Interviewer: The target is homocysteine S-methyltransferase: MTKVTILDGGMGRELKRIGAPFSQPLWSAQALIESPKHVAQAHLGFIEAGAEIITVNSYACVPFHLGEELYAEQGAQLAEKAAKIARDTVTESQKEVLVAGSIPPAFGSYRPDLFEAQKALEISDTLFKAQEPHVDIWLAETVASIAEAKVITQVLSKTDKPSYISYTLIDEVDEPARLRSGELVTDAVAQLLKTNASGIFFNCSIPEVVEQAIKDVNQVLEKAGKTLTIGVFANSFTPIKSGHQPMTPSKSYATSLLWNI

The starting nanobody, numbered sequentially, is: EVQLVESGGGVVQPGRSLRLSCAASGFTDDDSLMSWVRQAPGKGLEWIGDIFYDGHTNYNPSLKSLVTISRDDSTNTLYLQMNSLRAEDTAIYYCAKLDPEDPYGDRLWGKGTLVTVSS

Backbone model:
């Protein structure tokens, strides 16, 4: 039987479900500021549901979501607070769960057009330093371009902890898979193999394109004689079809999500 | 409750233009990414394009010269303008909303509107 490591679910959705403060523009950072006990409750809920990795609630801790003033005043402290809450929740649970530090897109999700390397480096380094003492592994989420990945892997080269880069893809089937930037997944993998990253993930992408991306990754790895952990953010994607009946994303790639962790 | 309802589909002759609408209700969320996606018979999903809260648009390169996405914030309505329609543009057309802070990327889909390009 293939071992599968189970990631947590969506923090924002869980915060809403349990009644936490959660609204624009702060999103999940609102609960972090106003009701940190709900952040801990959400983490514990994932652990009790079988998550073996929980992700620090730092996705909204960037200037795009906090605003420039709050970010400058409290961005690092909020990220550190989020990491401590995740660590304390794992310790209190007495379960064998890893804490993943989170590096979100510095300029908001799906916007490689807004990317600026020096500012992204500064933001990512700030989030790295704030979380690093409290985490076991690193997860960069919703990476939309090779340029973004280069900055993130440069920051993460400063730790020996395993790191995983999760890319977001264009929703186009029947073609080689591409990042949101339009760059090929095969080129992204080739660049990632030049770093100390331990794995490649995919999130915020439709299941059919993720399936193609995994094939593209395997093609590169086989030719290079290399290995990477391959993962996906398994979720309940609402499938597109006449009649709109749900697809079960766990059938085709959830079991391959965490083969090499 | 959040809902997306597409309209404007139907039978149209090749070479004509068509404008689809997606009426959104139950949210006032300015940070959302809105998208158009289609599925032709027997084919996989094909991304058409996105529009962001700041008006930035991004298009499938193969469709870029044929489509325009716009939105009217006063009516909370997303539009897809399609020009020079061909038989291969026959598809069910969906709009979708994507929450920018959700790393799982769960999309809220509309029910779709059928466009048939036929003589």
């Amino acid at each position: 039987m293939t071992k599968v490591t189970i990631l947590d679910g969506g923090m924002g959705r869980e915060l809403k479900r349990i009644g936490a403060p959660f609204s624009q523009p702060l999103w999940s950072a609102q609960a972090l500021i106003e009701s940190p006990k709900h952040v801990a409750q959400a983490h514990l809920g994932f652990i009790e549901a079988g998550a073996e990795i929980i992700t620090v609630n730092s996705y909204a801790c960037v200037p795009f979501h906090l605003g420039e003033e709050l970010y400058a005043e409290q961005g690092a402290q909020l990220a550190e607070k989020a990491a401590k809450i995740a660590r304390d929740t794992v310790t209190e649970s007495q379960k064998e769960v890893l804490v993943a530090g989170s590096i979100p897109p510095a300029f908001g999700s799906y916007r490689p057009d807004l990317f600026e390397a020096q500012k992204a480096l500064e933001i990512s380094d700030t989030l790295f330093k704030a979380q690093e003492p409290h985490v076991d592994i690193w997860l960069a989420e919703t990476v939309a371009s090779i340029a973004e990945a280069k900055v993130i892997t440069q920051v993460l080269s400063k730790t020996d902890k395993p790191s995983y880069i999760s890319y977001t893809l264009i929703d186009e089937v029947d073609e080689p898979a591409r990042l949101r930037s339009g760059e090929l997944v095969t080129d992204a993998v080739a660049q990632l193999l030049k770093t100390n990253a331990s794995g490649i993930f995919f999130n915020c992408s439709i299941p059919e394109v993720v399936e193609q991306a995994i094939k593209d990754v395997n093609q590169v790895l086989e030719k290079a004689g290399k290995t990477l952990t391959i993962g996906v953010f398994a979720n309940s994607f609402t499938p597109i079809k006449s009649g709109h009946q749900p697809m079960t994303p766990s059938k085709s790639y959830a079991t391959s999500l965490l083969w090499n962790i | 409750e959040v809902q997306l309802v597409e309209s404007g589909g139907g039978v149209v002759q090749p070479g004509r233009s068509l404008r689809l609408s997606c009426a959104a209700s139950g949210f006032t969320d300015d940070d959302s990414l809105m998208s158009w996606v289609r599925q032709a018979p027997g084919k996989g999903l094909e991304w058409i394009g996105d529009i962001f809260y700041d008006g930035h648009t991004n298009y499938n390169p193969s469709l870029k010269s044929l489509v325009t996405i716009s939105r009217d914030d006063s009516t909370n309505t997303l539009y897809l303008q399609m020009n020079s329609l061909r038989a291969e543009d026959t598809a069910i057309y969906y709009c979708a909303k994507l929450d920018p802070e959700d790393p799982y990327g769960d999309r809220l889909w509309g029910k779709g509107t059928l466009v048939t390009v036929s003589s």

Designer: Every structure and effect on binding discussed here is computed, not measured.

Interviewer: The first candidate is R107Y. The binder's R107, in CDR3, forms a salt bridge with target D171 and lies against I206, near R180. What happens?

Designer: It is predicted to impair binding. Tyrosine meets target F237, but the salt bridge disappears, as does a framework backbone bond to target V173. A positive charge probably suits this spot.

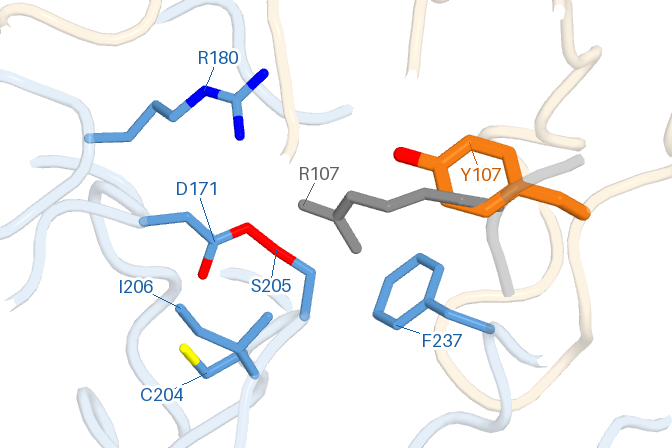
R107Y is shown near target D171, I206 and F237, with the old side chain gray, the new one orange and target residues blue. These views use one predicted model apiece and draw its polar contacts as dashes; only those that persist from model to model count as bonds in the text.

Interviewer: What about E101D? The glutamate touches target W27, Y59, A60 and H65 and hydrogen-bonds to S28.

Designer: It is predicted to be harmless, but is not kept. The shorter aspartate retains only target W27, suggesting that the other contacts add little.

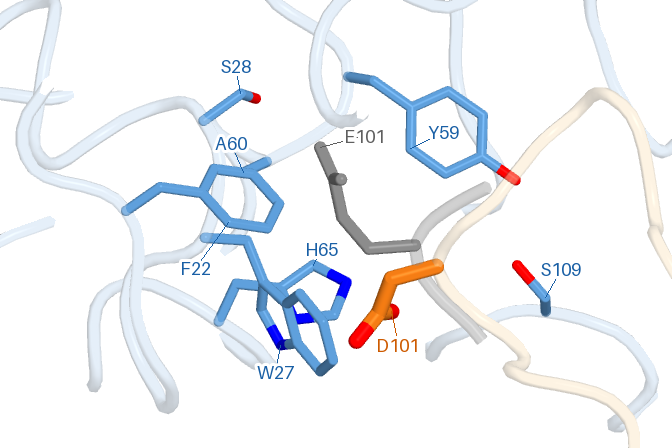
E101D is shown with target W27, S28, Y59 and H65.

Interviewer: And H56E/L98W/D99Y/E101I? Binder H56 rests against target R111 and D113, L98 against target Y110, and both D99 and E101 against target W27.

Designer: Predicted binding is about unchanged, so the parent sequence stays. W98 hydrogen-bonds to target Y110 and I101 meets target F22 and W27, but Y99 loses W27 and E56 sits near the like-charged target D113. Gains and losses may cancel.

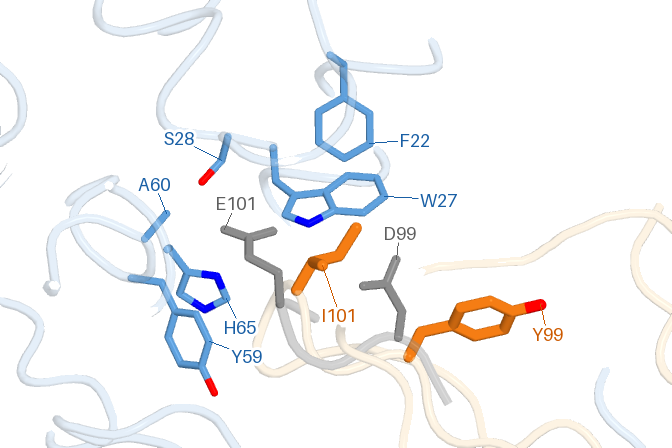
E101I and D99Y are shown with target F22, W27 and Y59.

Interviewer: P103H replaces a proline that contacts target Y59 and E141, its backbone bonded to N203. How does it fare?

Designer: It is predicted to improve binding and enters the parent sequence. Histidine hydrogen-bonds to target D8, E141 and the G9 backbone. A polar ring plausibly suits this acidic pocket, although binder Y104 gives up its bond to the D8 backbone.

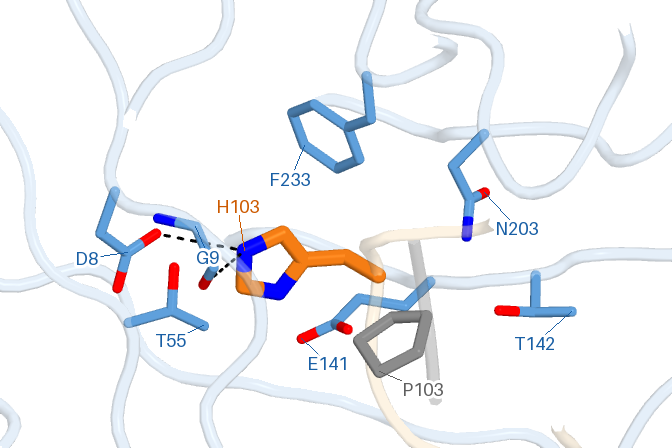
P103H is shown among target D8, G9, E141 and N203.

Interviewer: What does G105A do, where glycine only grazes target C204, N235 and S236?

Designer: The mutation is predicted to be neutral and is set aside. Alanine merely brushes target Y110 and C204, so its methyl group seems to add little.

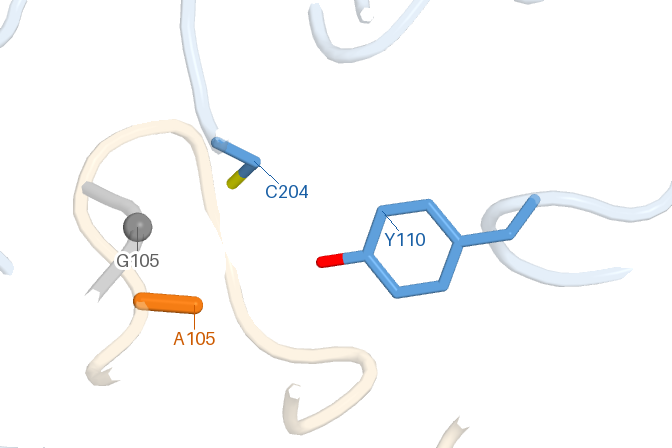
G105A is shown beside target Y110 and C204.

Interviewer: Consider D31N/L98H/D106E. Binder D31 hydrogen-bonds to target W27, L98 touches target Y110, and D106 pairs with target R13.

Designer: Together they are predicted to diminish binding. The Y110 contact and R13 salt bridge survive, but N31 loses target W27, and binder H103 loses its bonds to target D8 and G9. Those losses may be the cause, though no single mutation can be blamed.

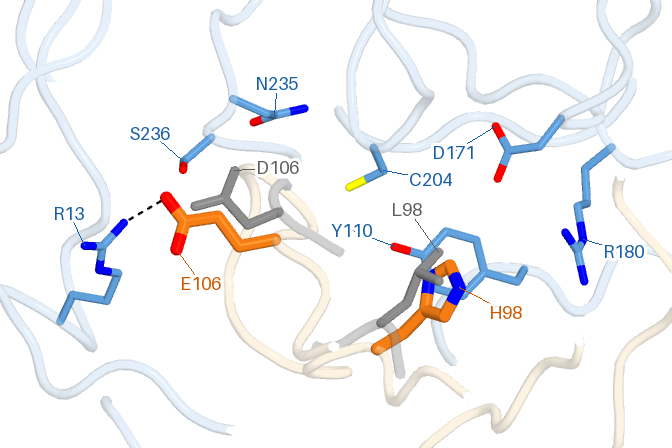
D106E and L98H are shown with target R13 and Y110.

Interviewer: How about L98H/H103P/G105A/R107K? Binder L98 touches target Y110, H103 bonds to target D8 and E141, G105 makes little contact, and R107 pairs with target D171.

Designer: This set is predicted to boost binding and becomes the parent sequence. The nanobody settles differently: H98 hydrogen-bonds to target Y110, the backbones of P103 and A105 bond to target N203 and N235, and K107 keeps the salt bridge. Binder Y104 now bonds to target D8. Since G105A alone looks neutral, the benefit may depend on the combination.

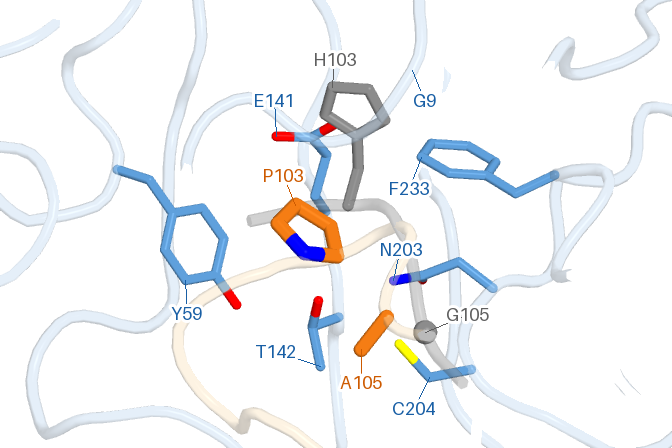
H103P and G105A are shown with target Y59, E141, N203 and C204.

Interviewer: Next is D31V/L33M/E101V/Y104T. Binder D31 pairs with target K16, L33 touches target Y110, E101 bonds to target H65, and Y104 bonds to target D8 while covering G9 and G10.

Designer: The combination is predicted to be harmful. Both valines touch target W27 and M33 reaches target R180, but the K16 salt bridge is gone. T104 bonds to the target's G10 backbone yet loses D8, and probably fills the pocket less well than tyrosine.

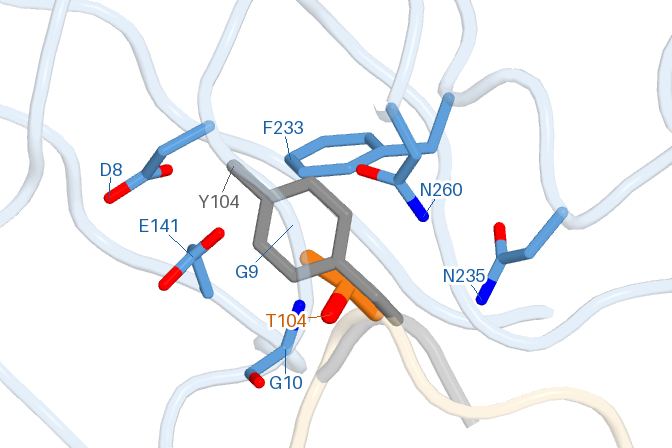
Y104T is shown among target D8, G9, G10 and F233.

Interviewer: And D31I/N58E/E101L/D102F? Binder D31 and E101 engage target K16 and H65, while N58 skims target D113 and D102 skims target R13.

Designer: It is predicted to impair binding severely. The pose moves, and although L101 and F102 lie against target W27, I31 has no stable partner and E58 approaches the negative target D113. Binder P103 and Y104 lose target E141 and D8, so the added hydrophobic contact seems to come at the pocket's expense.

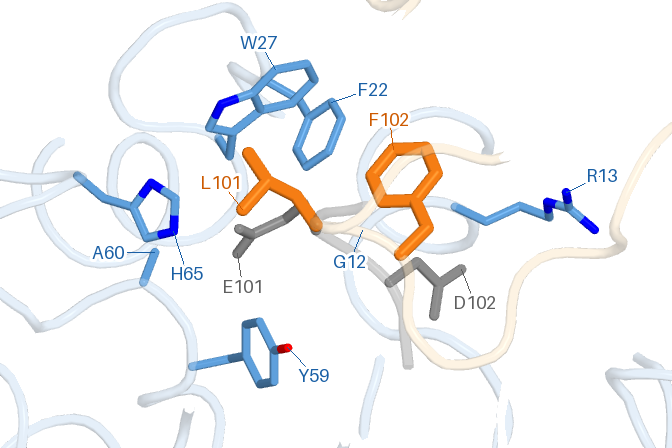
E101L and D102F are shown with target F22, W27, Y59 and H65.

Interviewer: What of D29A/D31S/P103Y/A105R? Both aspartates pair with target K16, P103 sits against target Y59 and E141, and the A105 backbone bonds to target N235.

Designer: These are predicted to diminish binding greatly. Y103 bonds to target N57 and R105 forms salt bridges with target D8 and E141, but the binder shifts, losing both K16 pairings and framework contacts with target V173 and D174. Two bulky residues may be more than the pocket comfortably holds.

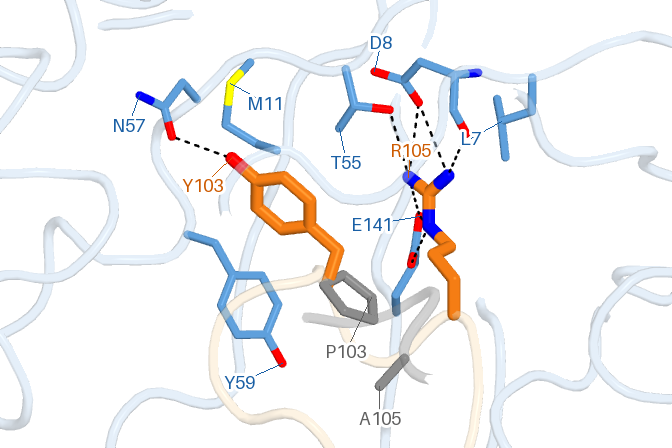
P103Y and A105R are shown with target D8, N57, Y59 and E141.

Interviewer: Take D29S/Y53W/N58G/D102L. Binder D29 pairs with target K16, and the other three touch the target only lightly.

Designer: This candidate is predicted to be very harmful. W53 meets target F64, but S29, G58 and L102 find no firm partner. The pose changes and binder D31 leaves target W27. The contacts do not clearly explain so large a drop.

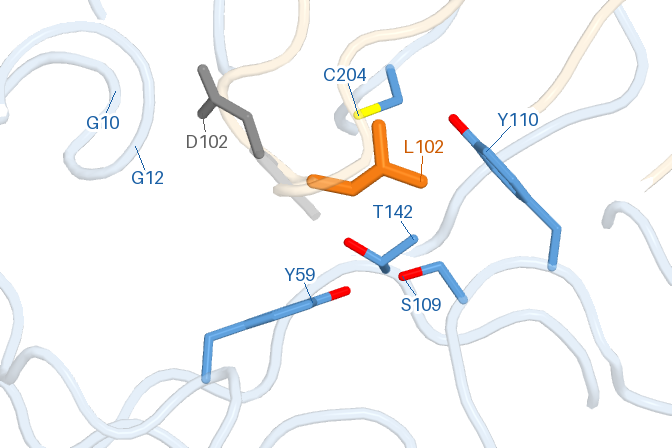
D102L is shown near target Y59, Y110 and C204.

Interviewer: And D31E/E101S/A105I? The old residues bond to target K16, H65 and N235, respectively.

Designer: The trio is predicted to impair binding. All three bonds vanish: E31 only grazes the target, S101 keeps just target W27, and I105 has no lasting contact. Branched isoleucine may fit this stretch of loop poorly, though its effect is not isolated.

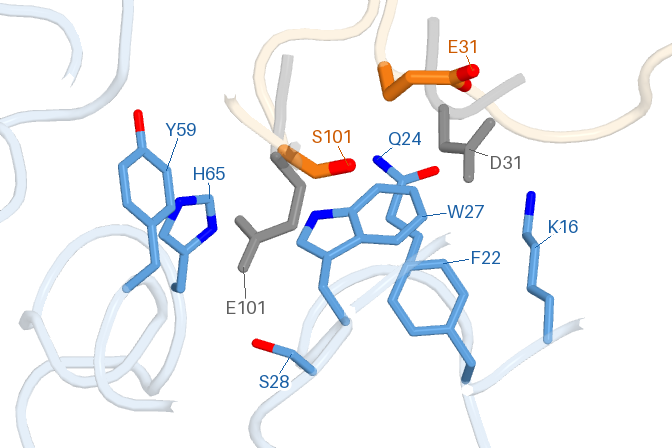
E101S and D31E are shown with target K16, W27 and H65.

Interviewer: How does D29R/M34L/P100R fare? Binder D29 pairs with target K16, M34 has no stable target contact, and P100 touches target Y110 with a backbone bond to S109.

Designer: It is predicted to be helpful, and all three mutations join the parent sequence. R100 stretches across target F64, S109 and Y110 and bonds to the S109 backbone, while binder D54 regains its salt bridge with target R111. R29 loses K16 and L34 stays out of contact. The broader reach of R100 is a plausible cause, despite the positive R111 nearby, but it is not tested alone.

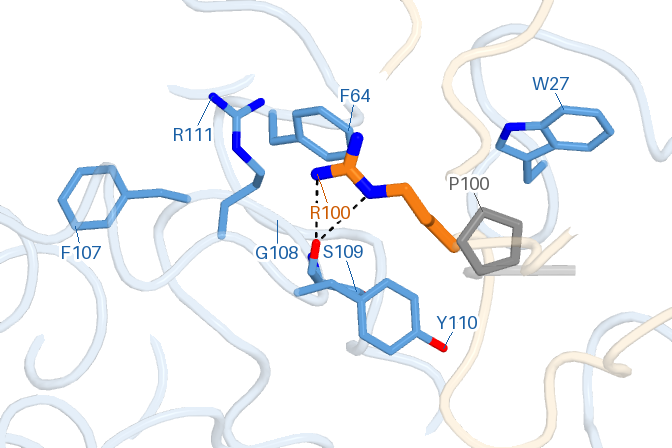
P100R is shown with target F64, S109, Y110 and R111.

Interviewer: What about L33D/P103W/Y104N? Binder L33 touches target Y110, P103 fits against target Y59, E141 and F233, and Y104 bonds to target D8 and S256.

Designer: This is predicted to diminish binding sharply. In the altered pose, D33 and W103 hold nothing steadily, and N104 just brushes target F233. Tryptophan is probably too large for the pocket, and asparagine too short to replace tyrosine.

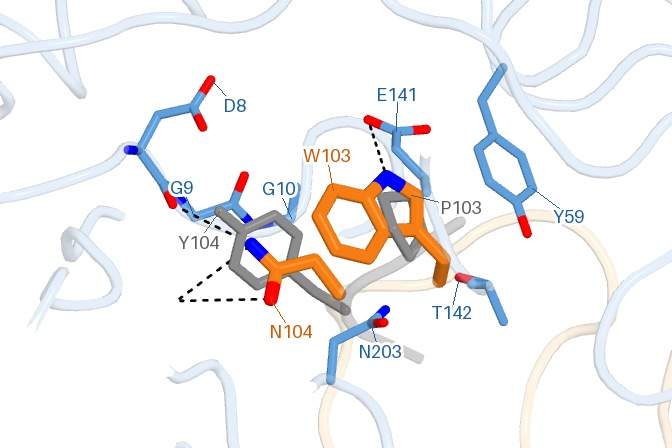
Y104N and P103W are shown with target D8, G10, Y59 and E141.

Interviewer: P103Y/D106A/K107G changes that same proline and the residues that form salt bridges with target R13 and D171. What follows?

Designer: It is predicted to be highly harmful. No reliable pose emerges, so the new contacts are unknown. Removing both charge pairs while crowding the pocket is a possible explanation.

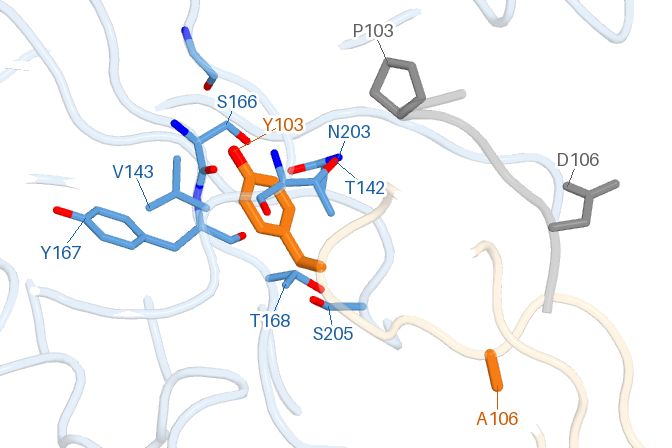
P103Y and D106A are laid onto the parent sequence's pose, with target T142, S166 and N203.

Interviewer: And P103H on the current parent sequence, where proline contacts target Y59, E141 and F233?

Designer: Here it is predicted to impair binding. Histidine keeps those contacts and hydrogen-bonds to target E141, but lacks its earlier bonds to D8 and G9. With binder Y104 engaging target D8, histidine may have less to offer, though the contacts do not fully explain the loss.

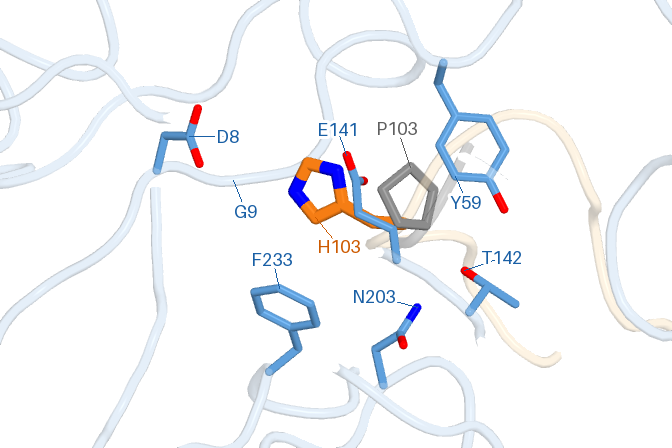
P103H is shown among target D8, Y59, E141 and F233.

Interviewer: What does T28M/R100L/Y104G do? Binder T28 grazes target Q24, R100 spans target F64, S109 and Y110, and Y104 bonds to target D8 and S256.

Designer: The set is predicted to impair binding heavily, and the complex cannot be modelled with confidence. Glycine removes the ring and hydroxyl at 104, and leucine cannot match arginine's side-chain hydrogen bond, so either could contribute.

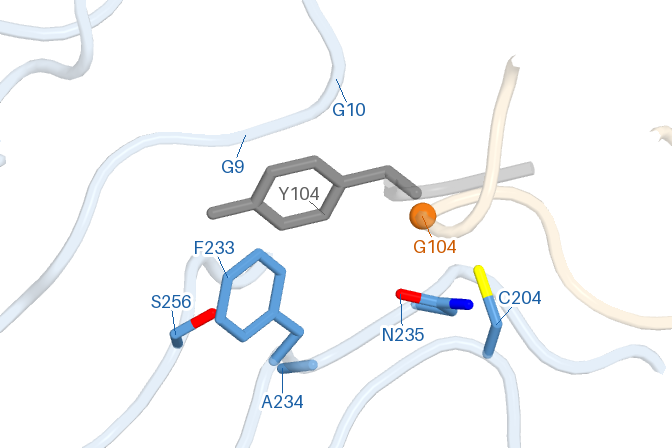
Y104G is laid onto the parent sequence's pose, with target G9, G10, F233 and S256.

Interviewer: Which design ranks highest overall?

Designer: The one carrying D29R/M34L/L98H/P100R/G105A/R107K, which is predicted to bind far better than the start and has a confidently modelled interface: EVQLVESGGGVVQPGRSLRLSCAASGFTRDDSLLSWVRQAPGKGLEWIGDIFYDGHTNYNPSLKSLVTISRDDSTNTLYLQMNSLRAEDTAIYYCAKHDREDPYADKLWGKGTLVTVSS

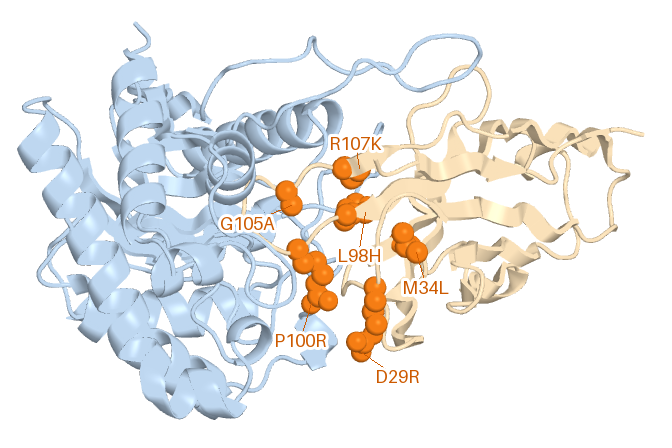
The final complex is shown with the target pale blue, the binder pale orange and side chains that differ from the start as orange spheres.

Interviewer: So what does this target want from a binder?

Designer: The predictions favor a CDR3 that fits the pocket around target D8, E141 and F233, with compact proline at 103, tyrosine at 104 for packing and hydrogen bonds, and a small residue at 105. Histidine at 103 helps or hurts depending on the surrounding sequence. Nearby, they favor an acid at 106 facing target R13 and a positive residue at 107 facing target D171. Arginine at 100 appears to suit target F64 and Y110, while binder position 101 tolerates some change.

Beyond that loop, binder L33 and F52 cover target Y110, D50 and D54 pair with target R180 and R111, and framework L45 and W47 make backbone bonds to target V173 and D171. The predictions disfavor combinations that put tyrosine or tryptophan at 103, shrink 104, enlarge 105 beyond alanine, make 102 hydrophobic or strip the charges from 106 and 107.